# A nanobody against a bacterial 4-hydroxybenzoyl-CoA thioesterase

The target is a bacterial 4-hydroxybenzoyl-CoA thioesterase, and the binder is a nanobody. None of these designs has been made or assayed, and all structures and binding effects are computed.

Target sequence: MKIVHHANYVRYLELARVAWMDEHDRPYRAYVAEGLHFATIRVEVDYRRSAAFDDVLEIATWMEWVRGASLRMSYAIHREGEVLAVAATEHAMVDESGRPRRIPKDRRDALATRALSRRQGA

Starting design: QVQLVESGGGLVQPGGSLRLSCAASGFSFSNYFMNWYRQVPGQGLEWVTSIFTPDYPNYADSVKGRFTVSRDNPKSTVSLQMNSLKPEDTGVYYCMALDNDDDVNEHWGQGTQVTVSS

The two are predicted to dock like this:
């Protein structure tokens, strides 16, 4: 994913995760139709180099792990092949009231396959 | 074996405060989502609040701004500070630990009574 730098990296991570899920899982609206949401419960960013306004940033995104009610995504932010930051986010499945819910098992199994393939292909 | 023990319930006047505690043992506490539910007389079990790992709280709309959940991971405890209590908050309050492994088991305490009455 490419983005022009004009905001803090946390916003970019959200866009990258949604794009990753649209491509490799299912559209986020499919979760919403079941009354389910991913609440972000942790964000980690390790800044290595600064970015300048209007830099074109490339964000590598992958599933690190998935569990019964939460998952972890990892990110690497690049400019012209140089790593500017590495990041991770954790998300819990919740219903519309905010109550924790299990990630549907078929989704957990599919996402776990993606996490395993990344480790073996690394 | 997993054990959860609630305490701190009691009788309090409307507008008063109580602090509930849930002591946990028999599992790796820091990996669990901790929850409070209540059984209100004449109603089903109602979700009140959760605190995700390591320390991210979420609240039902009916208690938001009045209740504060916190966890002490080294001591394996979760607490619920309840302020501005109303008669509608009367019920049995249960602590629940959500095991976030692939089996997604729920572990429940025995409950503690909260009564809000004049």

Residues are numbered sequentially along each chain, without an antibody numbering scheme.

The starting design sits across target strands and neighbouring loops. Its F33, in CDR1, rests on target A69, S70 and A92. In CDR2, F52 covers target I41, A92, V94 and P100, while Y56 leans on I41. Framework residues Y37 and W47 meet the target's G98–P100 loop. From CDR3, N100 hydrogen-bonds to target G68, A69 and S70, and D102 forms a salt bridge with target R108.

Each variant is built on, and compared with, the best design so far, called the parent sequence. Swaps always refer to the binder.

1. In the model, F33M appears to impair binding to the target. The CDR1 phenylalanine touches target A69, S70 and A92, whereas methionine reaches only A69. Binder N100 also stops packing against A69. A broad, rigid ring probably covers these small residues better than a flexible chain can, and F33 stays.

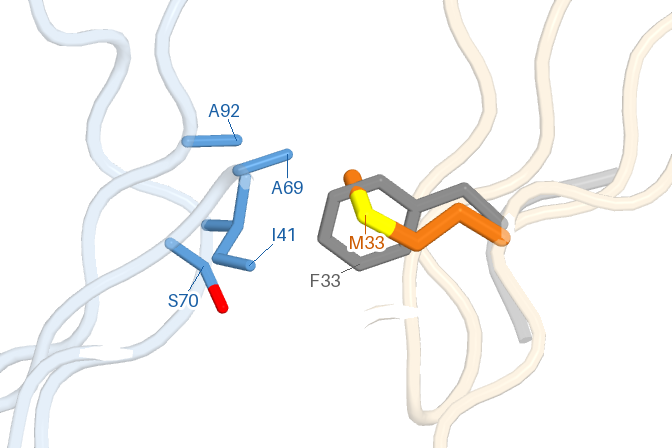
F33M beside target I41, A69, S70 and A92, with the old side chain gray, the new one orange and target residues blue. Each close-up shows one of several predicted models, with close polar atoms joined by dashes; the description keeps to bonds found in a majority of the models.

2. Carrying Y56R, the binder is predicted to attach to the target more firmly. This CDR2 position keeps its packing against target I41 and gains a hydrogen bond to the backbone of target T40. The new bond is a plausible source of the gain, even though binder N100 loses its backbone-to-backbone bond with target G68. R56 enters the parent sequence.

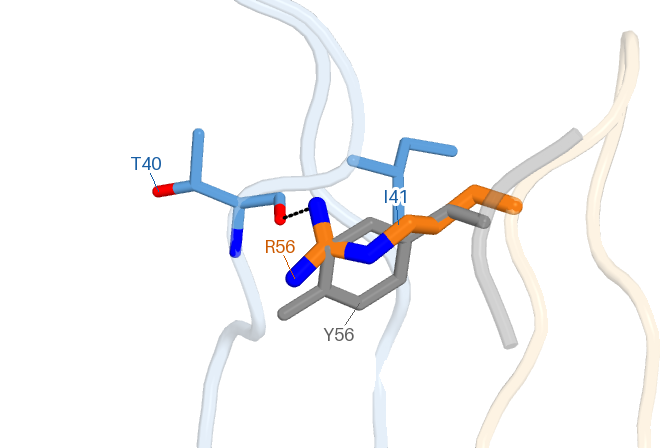
Y56R with target T40 and I41.

3. With P54T and E106D together, the predicted interaction with the target is favoured. In CDR2, proline only grazes target R42, while threonine packs against I41 and R42 and hydrogen-bonds to the I41 backbone. In CDR3, D106 forms a salt bridge with target R102, where glutamate had no lasting contact. Among other shifts, binder N100 recovers its backbone bond to target G68 and V104 loses its packing. This variant alone cannot divide the credit, and both swaps are carried forward.

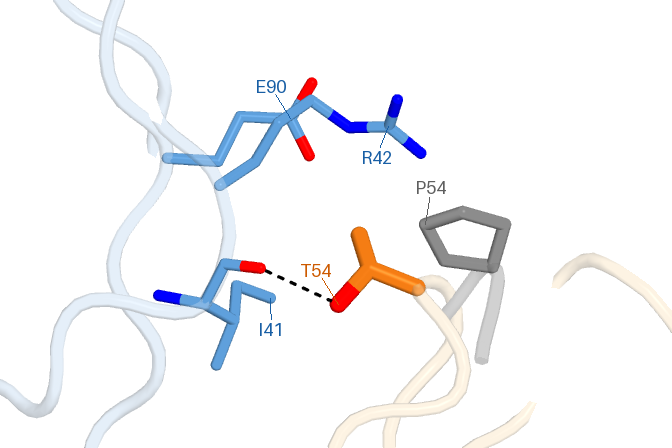
P54T with target I41, R42 and E90.

4. The pair F33S and N35L, both in CDR1, appears to weaken the modelled binding. Serine holds none of the ring's contacts with target A69, A92 and P100. Leucine settles against target P100, which asparagine hardly reaches, but binder W47 loses that same contact. Removing the ring is a likely cost, in keeping with F33M, although the two swaps are not separated here. Neither is kept.

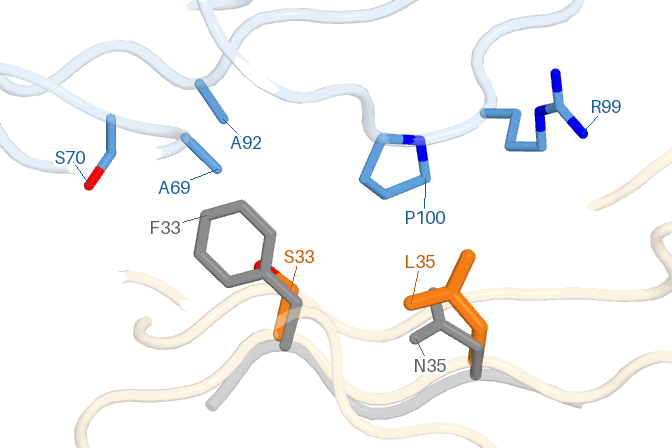
F33S and N35L with target A69, S70, A92, R99 and P100.

5. With T53L, the binder is expected to hold the target less firmly. This CDR2 threonine only brushes target I41, and leucine merely brushes S70 instead. Meanwhile, binder R56 stops packing on I41. The larger side chain may disturb the loop, so a residue with little contact of its own can still matter. The parent sequence keeps T53.

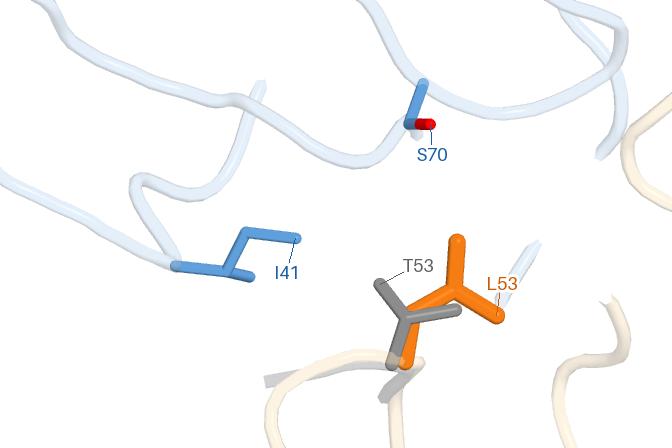
T53L with target I41 and S70.

6. Under the N58S variant, the computed interaction with the target is essentially unaffected. At this CDR2 position, asparagine and serine both hydrogen-bond to the backbone of target G98. Either small polar side chain seems able to do the job, and N58 remains.

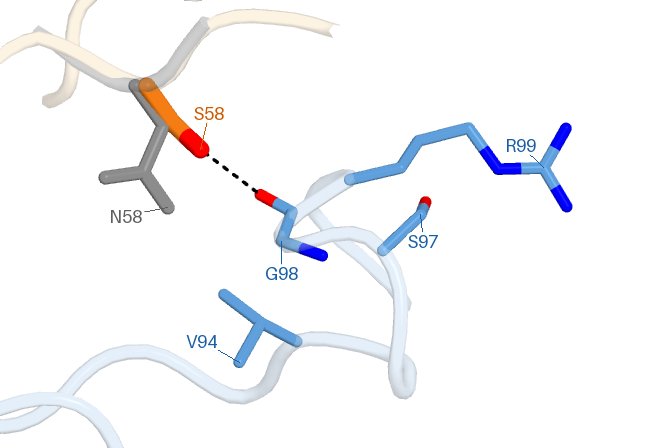
N58S with target V94, S97, G98 and R99.

7. R56T appears, in the prediction, to improve binding. Threonine still packs on target I41, but its hydrogen bond goes to the I41 backbone instead of that of T40. The gain comes despite lost packing of binder W47 on target S97 and of binder F52 on target V94. A short side chain may pay less for being held still than a long arginine, and positive charge is evidently not needed here. T56 joins the parent sequence.

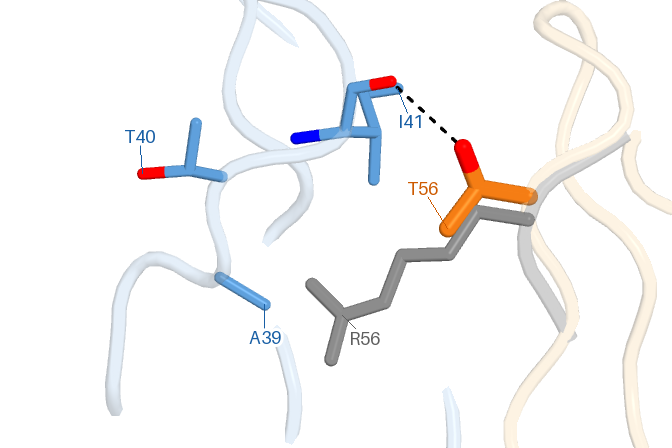
R56T with target A39, T40 and I41.

8. Carrying T56W, the binder is predicted to attach less firmly. Tryptophan makes no stable target contact, giving up both the packing and the hydrogen bond at I41. Binder W47 and F52 regain their contacts with target S97 and V94, but this does not compensate. Along with the earlier tyrosine, this suggests that aromatic rings are poorly suited to bonding with this stretch of backbone. T56 is retained.

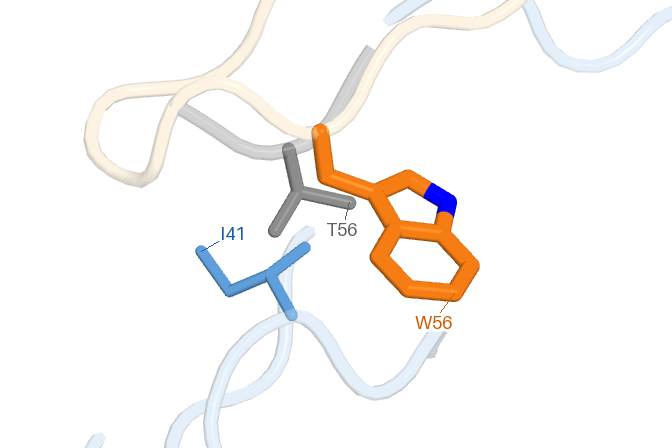
T56W with target I41.

9. Under Y59H, the modelled interaction is about the same. The CDR2 tyrosine has only a glancing contact with target S97, and histidine has no persistent one, so little seems to be at stake. Binder N100 drops one hydrogen bond to the target G68 backbone without an evident penalty. The parent sequence is unchanged.

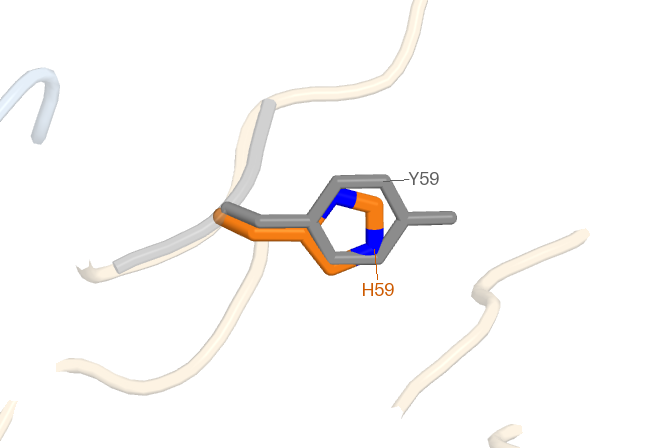
Y59H, with no target residue near enough to be drawn.

10. T54A appears to impair predicted binding. Alanine has no hydroxyl to bond with the backbone of target I41, and it only skims I41 and R42, where threonine packs against both. Made alone, this swap supports the inference that T54 contributes to the gain in variant 3. Threonine stays.

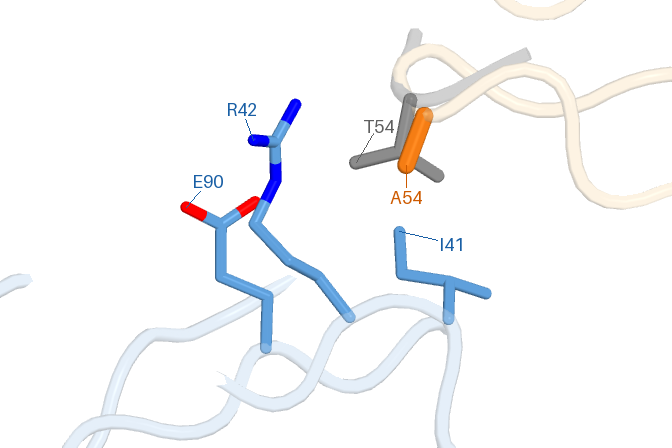
T54A with target I41, R42 and E90.

11. With T53R, the binder is expected to attach far less firmly. In place of threonine's light touch on target I41, arginine forms a salt bridge with target E90, but it also brings its positive charge close to target R42. Repulsion may outweigh the bridge. Since uncharged leucine is also unfavourable here, bulk may be part of the problem. The swap is discarded.

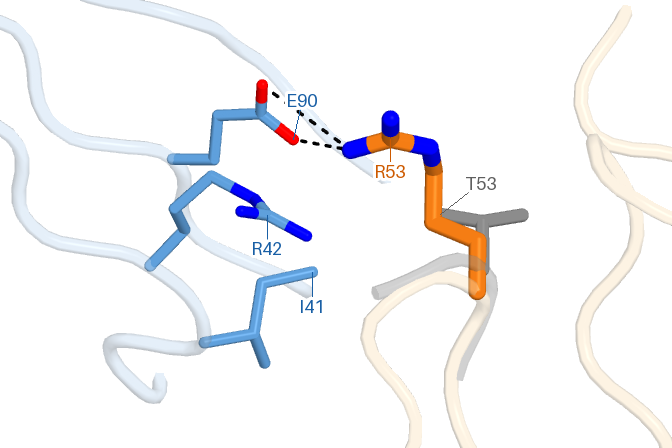
T53R with target I41, R42 and E90.

12. Under the D106Q variant, the predicted interaction is largely unaffected. Glutamine gives up the salt bridge to target R102, and binder D99 and N100 lose hydrogen bonds to target R102 and G68. In exchange, binder D102 pairs with target R108, and N100 and V104 gain packing. CDR3 seems to have alternative ways of settling, which makes the D106 bridge look dispensable. With nothing gained, D106 remains.

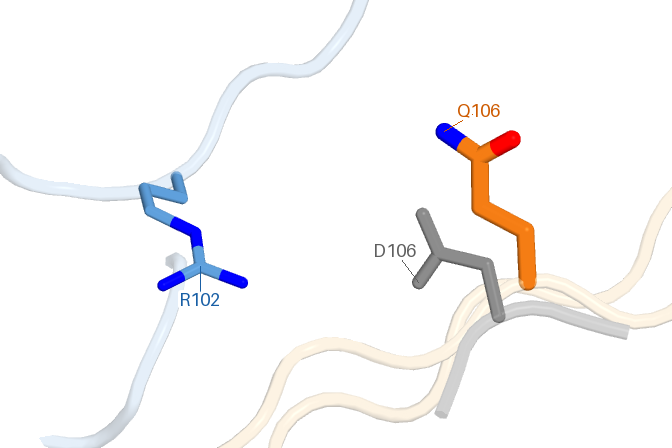
D106Q with target R102.

13. In the model, N100D appears to have no real effect on binding. Aspartate preserves most of this CDR3 residue's network, including packing on target R67, the backbone-to-backbone bond with G68, and hydrogen bonds to A69 and S70. It loses another bond to G68 and adds packing on A69. The similar shapes of the two side chains probably matter more than their charge. N100 is kept.

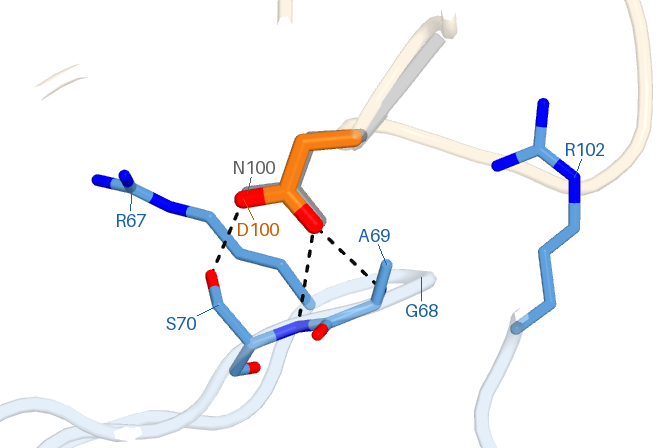
N100D with target R67, G68, A69, S70 and R102.

14. Carrying S50W and F52W in CDR2, the binder is predicted to attach much less firmly. S50 touches only target P100, whereas W50 spreads over I41, A92, V94 and P100 and bonds to the G98 backbone. W52, however, keeps only I41 of phenylalanine's contacts, and binder T54 loses its hold on target I41 and R42. Two large rings may crowd the loop out of position, though neither can be blamed individually. Both are dropped.

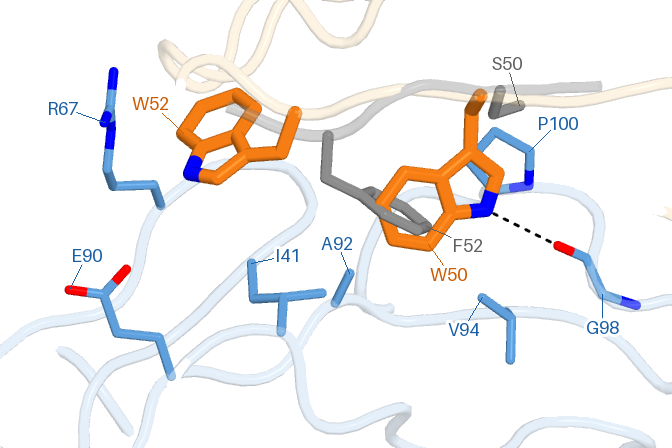
S50W and F52W with target I41, R67, E90, A92, V94, G98 and P100.

15. With N35V, the computed interaction stays roughly level. Valine in CDR1 packs on target P100, which asparagine scarcely touches, but binder F52 loses its own contact there. Elsewhere, some polar bonds form while packing on target G98 and R99 is lost. These changes may simply cancel, and the parent sequence keeps N35.

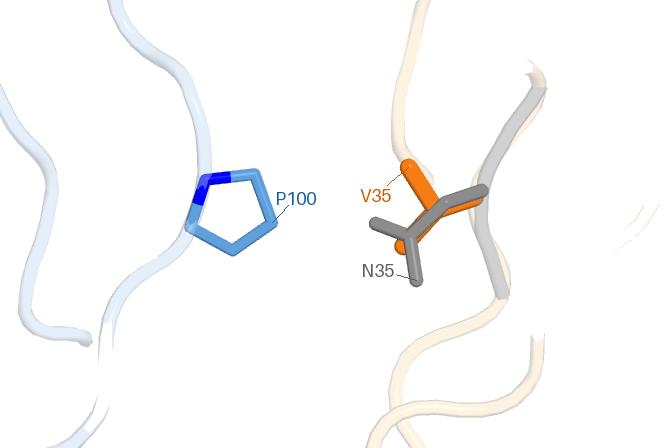
N35V with target P100.

16. Together, F52V and T54P appear to impair modelled binding severely. Valine retains target I41 but no longer reaches A92 or P100. Proline makes none of threonine's contacts, and neighbouring binder T56 also loses its bond to the I41 backbone. CDR2 thus gives up both nonpolar coverage and hydrogen bonds, which probably explains the large drop, although each swap's share is unknown. Neither is adopted.

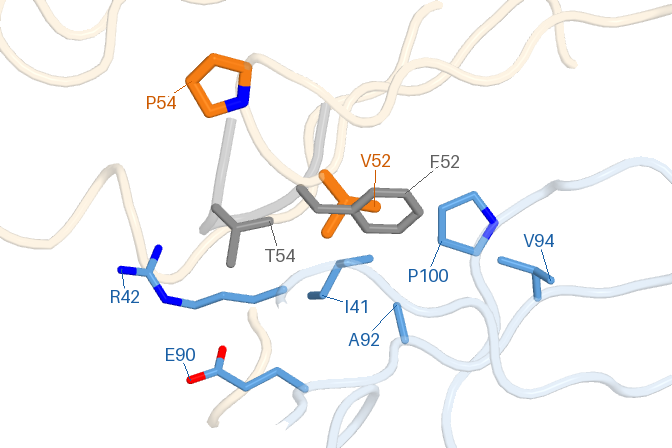
F52V and T54P with target I41, R42, E90, A92, V94 and P100.

The best design overall is variant 7, which differs from the start by P54T, Y56T and E106D. It is predicted to bind far better than the starting design, and its interface is modelled with confidence.

Final design: QVQLVESGGGLVQPGGSLRLSCAASGFSFSNYFMNWYRQVPGQGLEWVTSIFTTDTPNYADSVKGRFTVSRDNPKSTVSLQMNSLKPEDTGVYYCMALDNDDDVNDHWGQGTQVTVSS

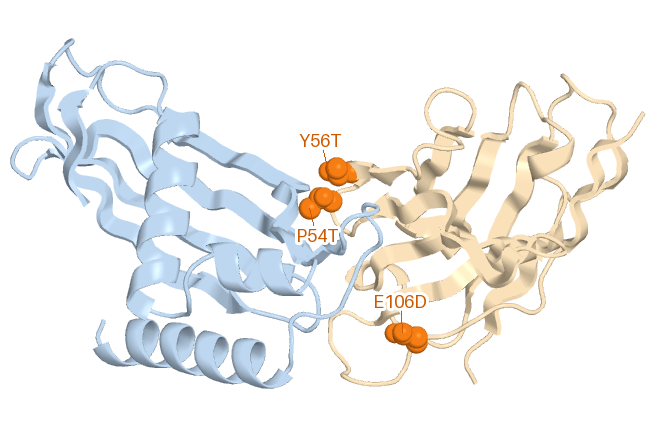
The whole final complex, with the target pale blue, the binder pale orange and side chains that differ from the start as orange spheres.

The predictions favour a binder that covers the target's nonpolar patch of I41, A69, A92 and P100 with phenylalanines at 33 and 52, supported by a small S50 and by Y37 and W47 along the G98–P100 loop. Beside this patch, they favour threonines at 54 and 56, which both pack on target I41 and hydrogen-bond to its backbone.

Binder position 58 accepts asparagine or serine for its bond to target G98, and position 100 accepts asparagine or aspartate against target G68–S70. CDR3 aspartates complement target R67, R102 and R108, though the bridge from 106 can be spared. Binder positions 35 and 59 tolerate valine and histidine, respectively.

The changes to avoid, by these predictions, are replacing the ring at 33, removing the hydroxyl at 54, placing tryptophan at 56 or at both 50 and 52, and shrinking 52 while returning 54 to proline. Position 53 is best left small, and especially free of a positive charge near target R42.